The target is a ubiquitin-like domain-containing protein from an unclassified member of the Closterium peracerosum-strigosum-littorale complex.

Target sequence: MYIRAKRRVTTYFVYCEPSHKVLQVKHNLEVLCGQPPSDMRLILLHTNALLDDNRTLAEQRVENDAVVALTYRLSDDNEWEPVCIEKPDDGAVDMDHMG

Starting binder, 85 residues: QKLKDLDIEITEKPYEGGRYILEIRFGNGYTIKQLMKEPPKEFINFIKNLSEENKKKIFELFDNPDDEGIELYPKFIEEFEEAQQ

This is the structural model for those sequences.
Amino acid sequence: MYIRAKRRVTTYFVYCEPSHKVLQVKHNLEVLCGQPPSDMRLILLHTNALLDDNRTLAEQRVENDAVVALTYRLSDDNEWEPVCIEKPDDGAVDMDHMG
Amino acid sequence: QKLKDLDIEITEKPYEGGRYILEIRFGNGYTIKQLMKEPPKEFINFIKNLSEENKKKIFELFDNPDDEGIELYPKFIEEFEEAQQ
């Protein structure tokens, strides 16, 4: 299976298995985006659920071709980027629209 | 003029374990990245030879897959061959 992690204008395709933990997915995502797993947050867009590193994709109901938002930790430990997914012709997705 | 804005750049970077980092960058800045065991040469050649209209359709397919959200390679080739003529 695979998931699509989206941040701004970039989509990262990550091959995975339902039995993999989210942390394993983050390690493969680190290869692509250069951020360590501790500095990423994955949010399942269909449910707005923050994915837990120590649970499997199946346990968190992440299905094949799922779209997850990828946000980075800001330089301050307790702050995170807002979700921002941009389309090529329309610009960024507004956080108010997501909330 | 607007068709030229969808130029596609494709890069392949070797990675550990005999894998590759594939990056597809569209002229409008949109980017697709994935880790794969072997670069899909057929897919890369197909992307490089697409019309500008079909390049946009591939981009939208990567962004908004239908509910059947399935193997990307075969579906891409089929859909873009049909739309191309």

The structures and the outcomes described here are all computed; none has been measured in an experiment.

### Design 1: tyrosine 30 to histidine

The first change replaces tyrosine 30 with histidine, on the binder's third strand. In the starting design, which is the first incumbent, Tyr30 packs against the target's Val9 and Pro88 and hydrogen-bonds to its Thr11. The predicted effect is neutral, and the incumbent stays. The binder shifts in its modelled pose, and His30 keeps only the contact with Pro88. Histidine is also aromatic, which may be enough to hold the proline and offset the lost contacts.

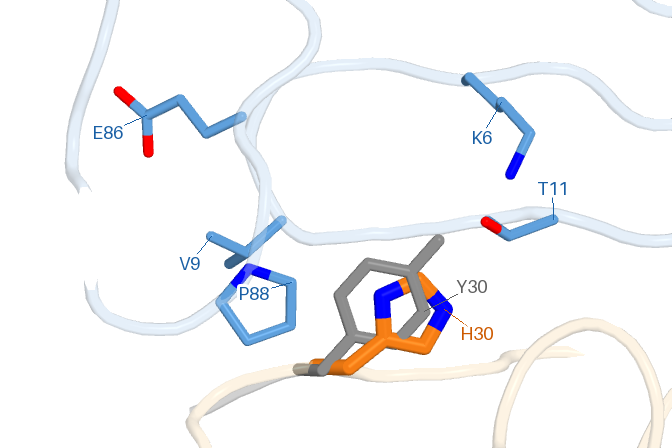
Tyrosine 30 (gray) to histidine (orange), with the target's Lys6, Val9, Thr11, Glu86 and Pro88 in blue. Dashes in these pictures mark polar contacts in a single prediction; a bond that most other predictions lack is treated as absent in the text.

### Design 2: asparagine 64 to tyrosine

Asparagine 64 lies in the loop after the binder's second helix and has no steady contact with the target. The change to tyrosine puts a large aromatic ring there. By the model, this design is about as likely to bind as the incumbent, so the starting design is kept. Tyr64 now lies against the target's Lys87. One added contact with a flexible, charged side chain probably contributes little.

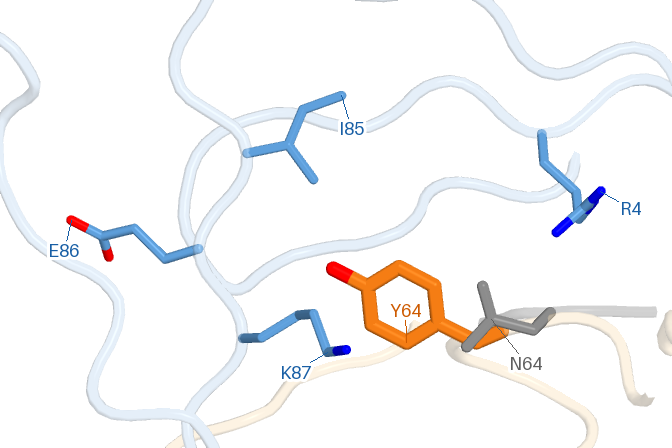
Asparagine 64 to tyrosine, beside the target's Arg4, Ile85, Glu86 and Lys87.

### Design 3: aspartate 63 to phenylalanine

Aspartate 63, at the end of the second helix, makes only slight contact with the target's Lys87. Here it becomes phenylalanine, exchanging a negative charge for a hydrophobic ring. The design ranks higher than the starting one and becomes the incumbent. The pose shifts, and Phe63 packs on the target's Pro88. Elsewhere, the side chain of Tyr30 exchanges its hydrogen bond with Thr11 for one to the backbone of Glu86, and the backbone of Phe62 bonds to Lys6. A likely reason for the gain is that a flat hydrophobic ring suits a proline surface better than a charged group does.

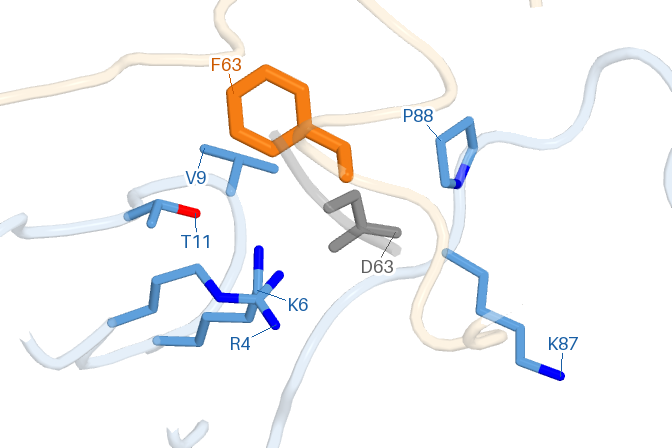
Aspartate 63 to phenylalanine, with the target's Arg4, Lys6, Val9, Thr11, Lys87 and Pro88.

### Design 4: lysine 33 to glutamate

With Phe63 carried forward, the next change reverses a charge on the third strand. In the incumbent, the backbone of Lys33 pairs with that of the target's Thr11 and Phe13, while its side chain packs on Tyr12 and Leu32 and hydrogen-bonds to the backbone of Leu32. With glutamate in its place, the design is far less likely to bind, by the model, and is dropped. The prediction settles on no reliable placement for the variant, so its new contacts cannot be read. The shorter, oppositely charged side chain probably cannot replace what lysine does here.

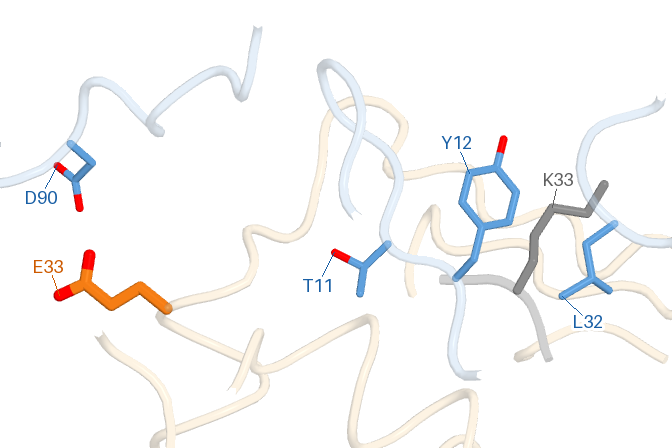
Lysine 33 to glutamate, the variant laid onto the earlier design's pose, near the target's Thr11, Tyr12, Leu32 and Asp90.

### Design 5: tyrosine 73 to valine

Tyrosine 73 sits in a binder loop and has no steady contact with the target in the incumbent. The change to valine removes its ring and hydroxyl. This design ranks level with the incumbent, which remains the Phe63 design. Val73 only grazes the target's Tyr2, Arg4 and Asp65. Since neither side chain engages the target firmly, the small effect is unsurprising.

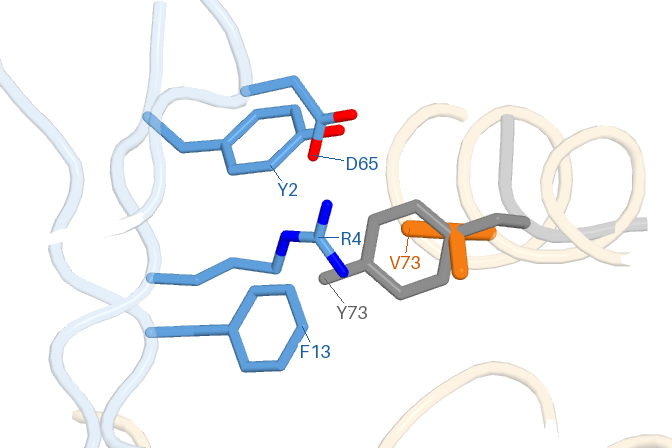
Tyrosine 73 to valine, with the target's Tyr2, Arg4, Phe13 and Asp65.

### Design 6: tyrosine 15 to methionine

On the binder's first strand, Tyr15 packs on Val31, a residue in a helix of the target. Methionine takes its place, keeping a sizeable side chain but losing the aromatic ring. No clear change is predicted in the likelihood of binding, and the incumbent stays. Met15 touches Val31 only lightly. The contact seems to be a minor one, perhaps because other binder residues also cover that valine.

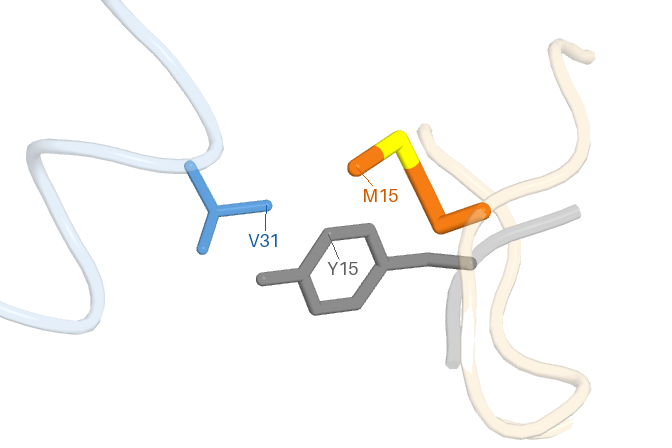
Tyrosine 15 to methionine, beside the target's Val31.

### Design 7: leucine 3 to phenylalanine

Leucine 3, in a loop near the start of the binder, rests against the target's Asp90. The change to phenylalanine enlarges a hydrophobic side chain. Again the predicted effect is close to nil, and the design is not carried forward. Phe3 has no steady contact with the target, and Lys33 loses its packing on Leu32. A hydrophobic side chain gains little from an aspartate, which may be why losing that contact costs so little.

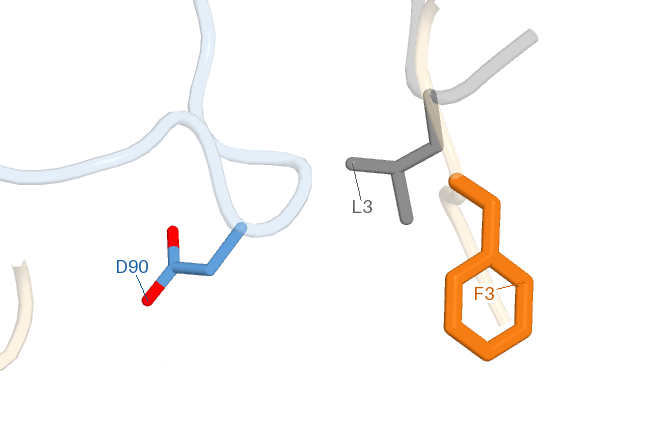
Leucine 3 to phenylalanine, near the target's Asp90.

### Design 8: phenylalanine 63 to tyrosine

This change returns to position 63, where the incumbent's Phe63 packs on the target's Pro88. Tyrosine keeps the ring and adds a hydroxyl. The design ranks lower than the incumbent, by a plain margin, and is set aside. Yet the pose shifts and the contacts grow: Tyr63 reaches Glu86 and Lys87 as well as Pro88, Asn28 also packs on Pro88, and Tyr30 bonds to Lys6 and Thr11 instead of the backbone of Glu86. More contacts do not mean a better prediction here. The added polar group may be poorly suited to a mainly hydrophobic contact.

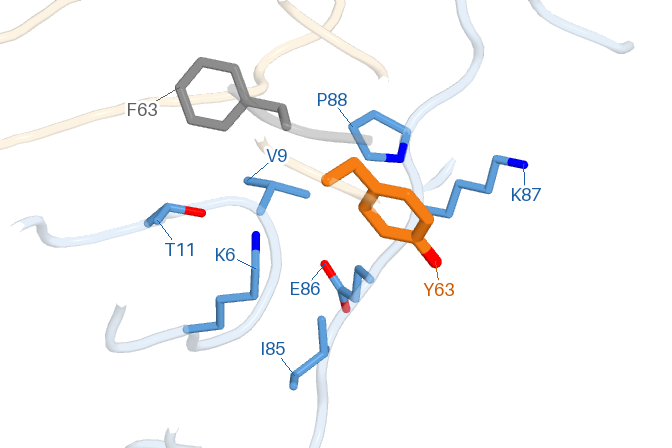
Phenylalanine 63 to tyrosine, with the target's Lys6, Val9, Thr11, Ile85, Glu86, Lys87 and Pro88.

### Design 9: aspartate 67 to serine

Aspartate 67 lies in the loop beyond the second helix, without a steady contact in the incumbent. Serine is smaller and carries no charge. This design is far more likely to bind, by the model, and replaces the incumbent, now carrying both Phe63 and Ser67. In the shifted pose, the backbone of residue 67 hydrogen-bonds to the target's Arg4, Ile32 packs on Thr11, and Gln34 packs on and bonds to Tyr15. Tyr30 loses Pro88, and Phe62 loses Phe13. The small, neutral residue may let the loop settle closer, but the contacts do not show why serine itself helps, since the new bond comes from the backbone.

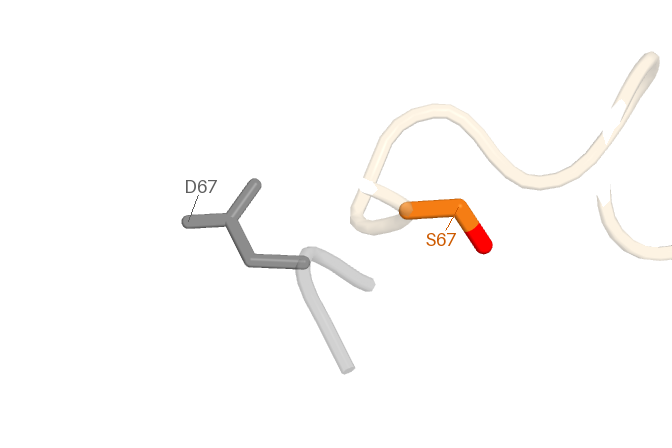
Aspartate 67 to serine, with no target residue close enough to be drawn.

### Design 10: glutamate 71 to leucine

Glutamate 71, in the same loop region, packs on the target's Tyr2 and Tyr15 and hydrogen-bonds to Tyr15. Leucine removes both its charge and its bonding ability. The predicted effect is strongly negative, so the incumbent is unchanged. Leu71 packs on Phe13 instead, while Leu72 loses that same residue, Pro65 loses Ile85, and Asp66 loses its salt bridge with Lys87. The likely cause is the loss of a polar partner for Tyr15, which leucine cannot replace.

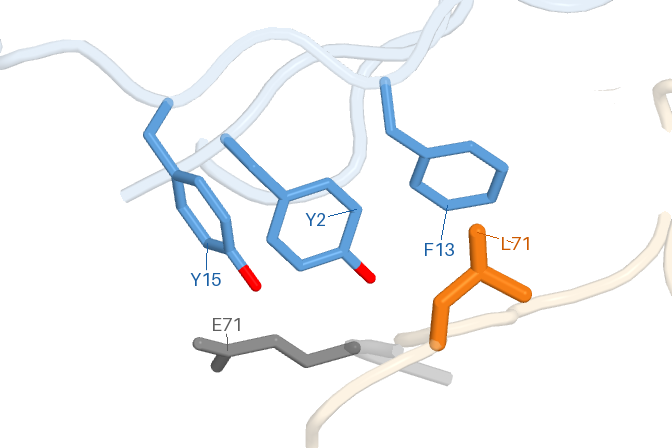
Glutamate 71 to leucine, with the target's Tyr2, Phe13 and Tyr15.

### Design 11: tyrosine 30 to phenylalanine

Position 30 is changed again, this time within the Phe63 and Ser67 background. Tyr30 packs on the target's Val9 and Glu86, and its side chain bonds to the backbone of Glu86. Phenylalanine removes only the hydroxyl. The design ranks about equal to the incumbent, which is retained. Phe30 still packs on Val9 and Glu86 and adds Lys87. The ring seems to matter more than the hydrogen bond. Pro65 and Asp66 lose the same contacts as in the leucine 71 design, so those losses alone probably do not explain that design's steep fall.

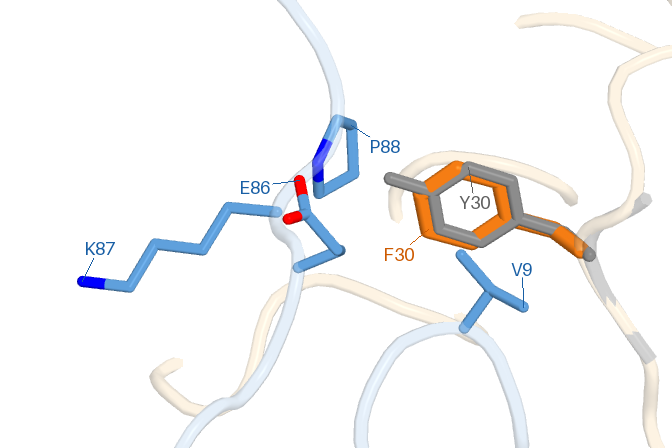
Tyrosine 30 to phenylalanine, with the target's Val9, Glu86, Lys87 and Pro88.

### Design 12: phenylalanine 26 to arginine

Phenylalanine 26, on the second strand, has no steady contact with the target. Arginine replaces its hydrophobic ring with a long, positively charged chain. This design is far less likely to bind, by the model, and the incumbent stands. Arg26 barely reaches Pro88 and Asp90, and the pose shifts: Tyr30 gains Pro88 but loses its bond to Glu86, Ile32 loses Thr11, and Lys33 loses Leu32. Phe26 may matter to the binder's own fold, where a charge would fit badly.

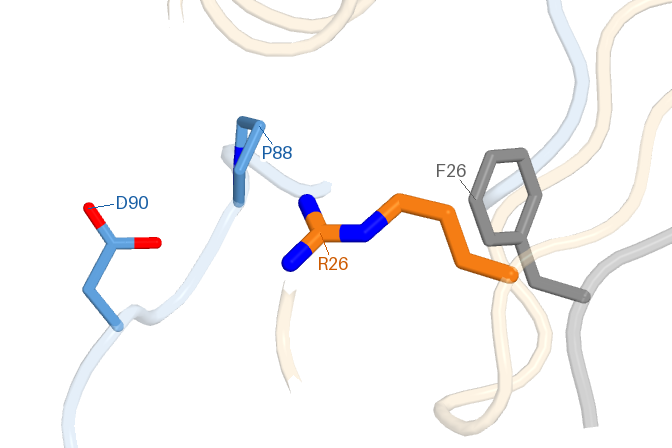
Phenylalanine 26 to arginine, near the target's Pro88 and Asp90.

### Design 13: phenylalanine 62 to leucine

In the second helix, Phe62 contacts the target through its backbone, which hydrogen-bonds to Lys6. The change to leucine keeps the side chain hydrophobic but makes it smaller and removes the ring. The predicted effect is strongly negative, and the incumbent is kept. The backbone bond to Lys6 survives, so the listed contacts do not explain the fall. The ring may instead support the binder's own packing.

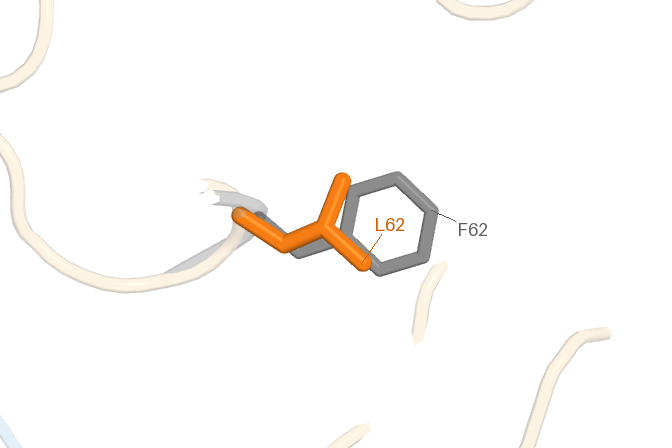
Phenylalanine 62 to leucine, with no target residue close enough to be drawn.

### Design 14: leucine 3 to glutamate

Leucine 3 has no steady contact with the target in the current incumbent. Glutamate brings a negative charge to this loop position. The design ranks far lower and is not carried forward. Glu3 makes no steady contact either, but the surroundings change: Ile32 loses Thr11 and Phe13, and Lys33 exchanges Leu32 for Thr10. Phenylalanine was tolerated here in an earlier background, so the position may need a hydrophobic side chain for the binder's own sake.

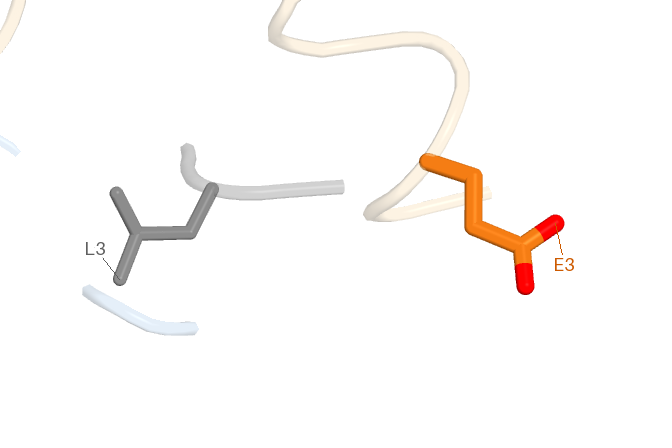
Leucine 3 to glutamate, the old binder laid onto the new pose, with no target residue close enough to be drawn.

### Design 15: phenylalanine 63 to methionine

In the incumbent, Phe63 packs on the target's Thr11 and Pro88. Methionine is hydrophobic too, but flexible and not aromatic. By the model, this design is far less likely to bind, and the incumbent remains. Met63 keeps Pro88 but loses Thr11; Ile32 also loses Thr11, and Gln34 loses its bond to Tyr15. Hydrophobicity alone seems not to be enough at this position, where an aromatic ring probably fits better.

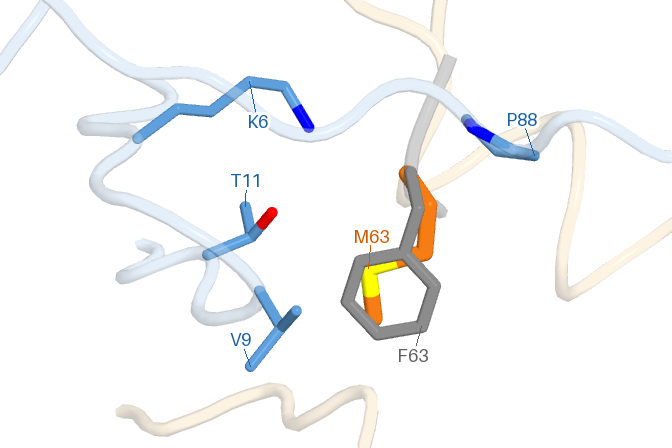
Phenylalanine 63 to methionine, with the target's Lys6, Val9, Thr11 and Pro88.

### Design 16: isoleucine 32 to valine

Isoleucine 32, on the third strand, packs on the target's Thr11 and Phe13. Valine is a similar side chain, slightly smaller. The predicted effect is neutral, and the incumbent is unchanged. Val32 keeps Phe13 but gives up Thr11, to which the backbone of Phe62 now bonds. Keeping a branched hydrophobic side chain against Phe13 may be sufficient.

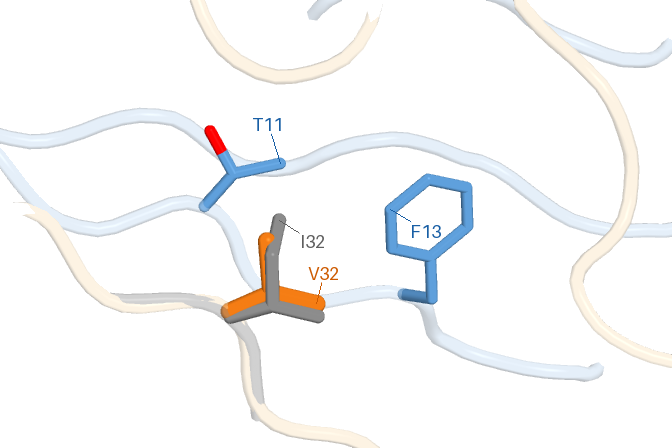
Isoleucine 32 to valine, with the target's Thr11 and Phe13.

### The best design and what the target wants

The best design overall is the one carrying phenylalanine 63 and serine 67, and it ranks far above the starting design.

Final binder: QKLKDLDIEITEKPYEGGRYILEIRFGNGYTIKQLMKEPPKEFINFIKNLSEENKKKIFELFFNPDSEGIELYPKFIEEFEEAQQ

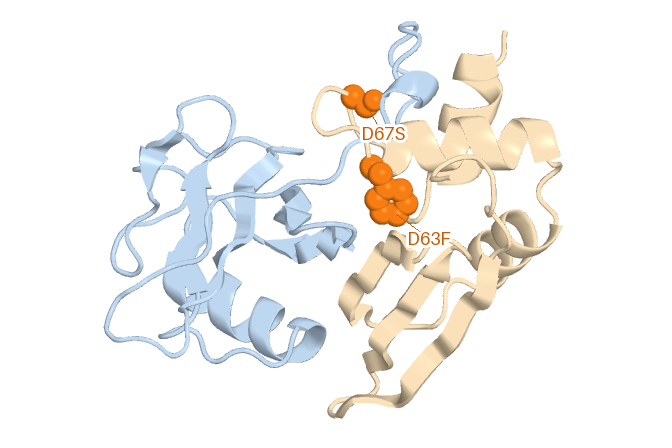
The whole final complex, target pale blue and binder pale orange, with the side chains that differ from the start shown as orange spheres.

The predictions favor a binder whose third strand pairs with the target's strand around Val9, Thr11 and Phe13. Within it, position 33 favors lysine over glutamate. Position 32 accepts isoleucine or valine against Phe13, and position 30 accepts tyrosine, phenylalanine or histidine, all aromatic.

The second contact region is the end of the second helix and the loop after it. Position 63 favors phenylalanine, facing Pro88; aspartate, tyrosine and methionine all rank lower. Position 71 favors glutamate, which can bond to Tyr15, over leucine. At position 67, serine ranks far above aspartate, though the reason is uncertain and no other residue was tried.

Some positions matter without steady side-chain contact. The predictions favor keeping hydrophobic residues at 3 and 26, away from charge, and phenylalanine rather than leucine at 62. Changes at 15, 64 and 73 made little difference. Phe59 on Pro88 and Asp66 with Lys87 also appear in the final interface, but neither residue was varied, so their importance remains open. What to avoid, then, is misplaced charge, the loss of a polar partner for Tyr15, and the assumption that more contacts make a better binder.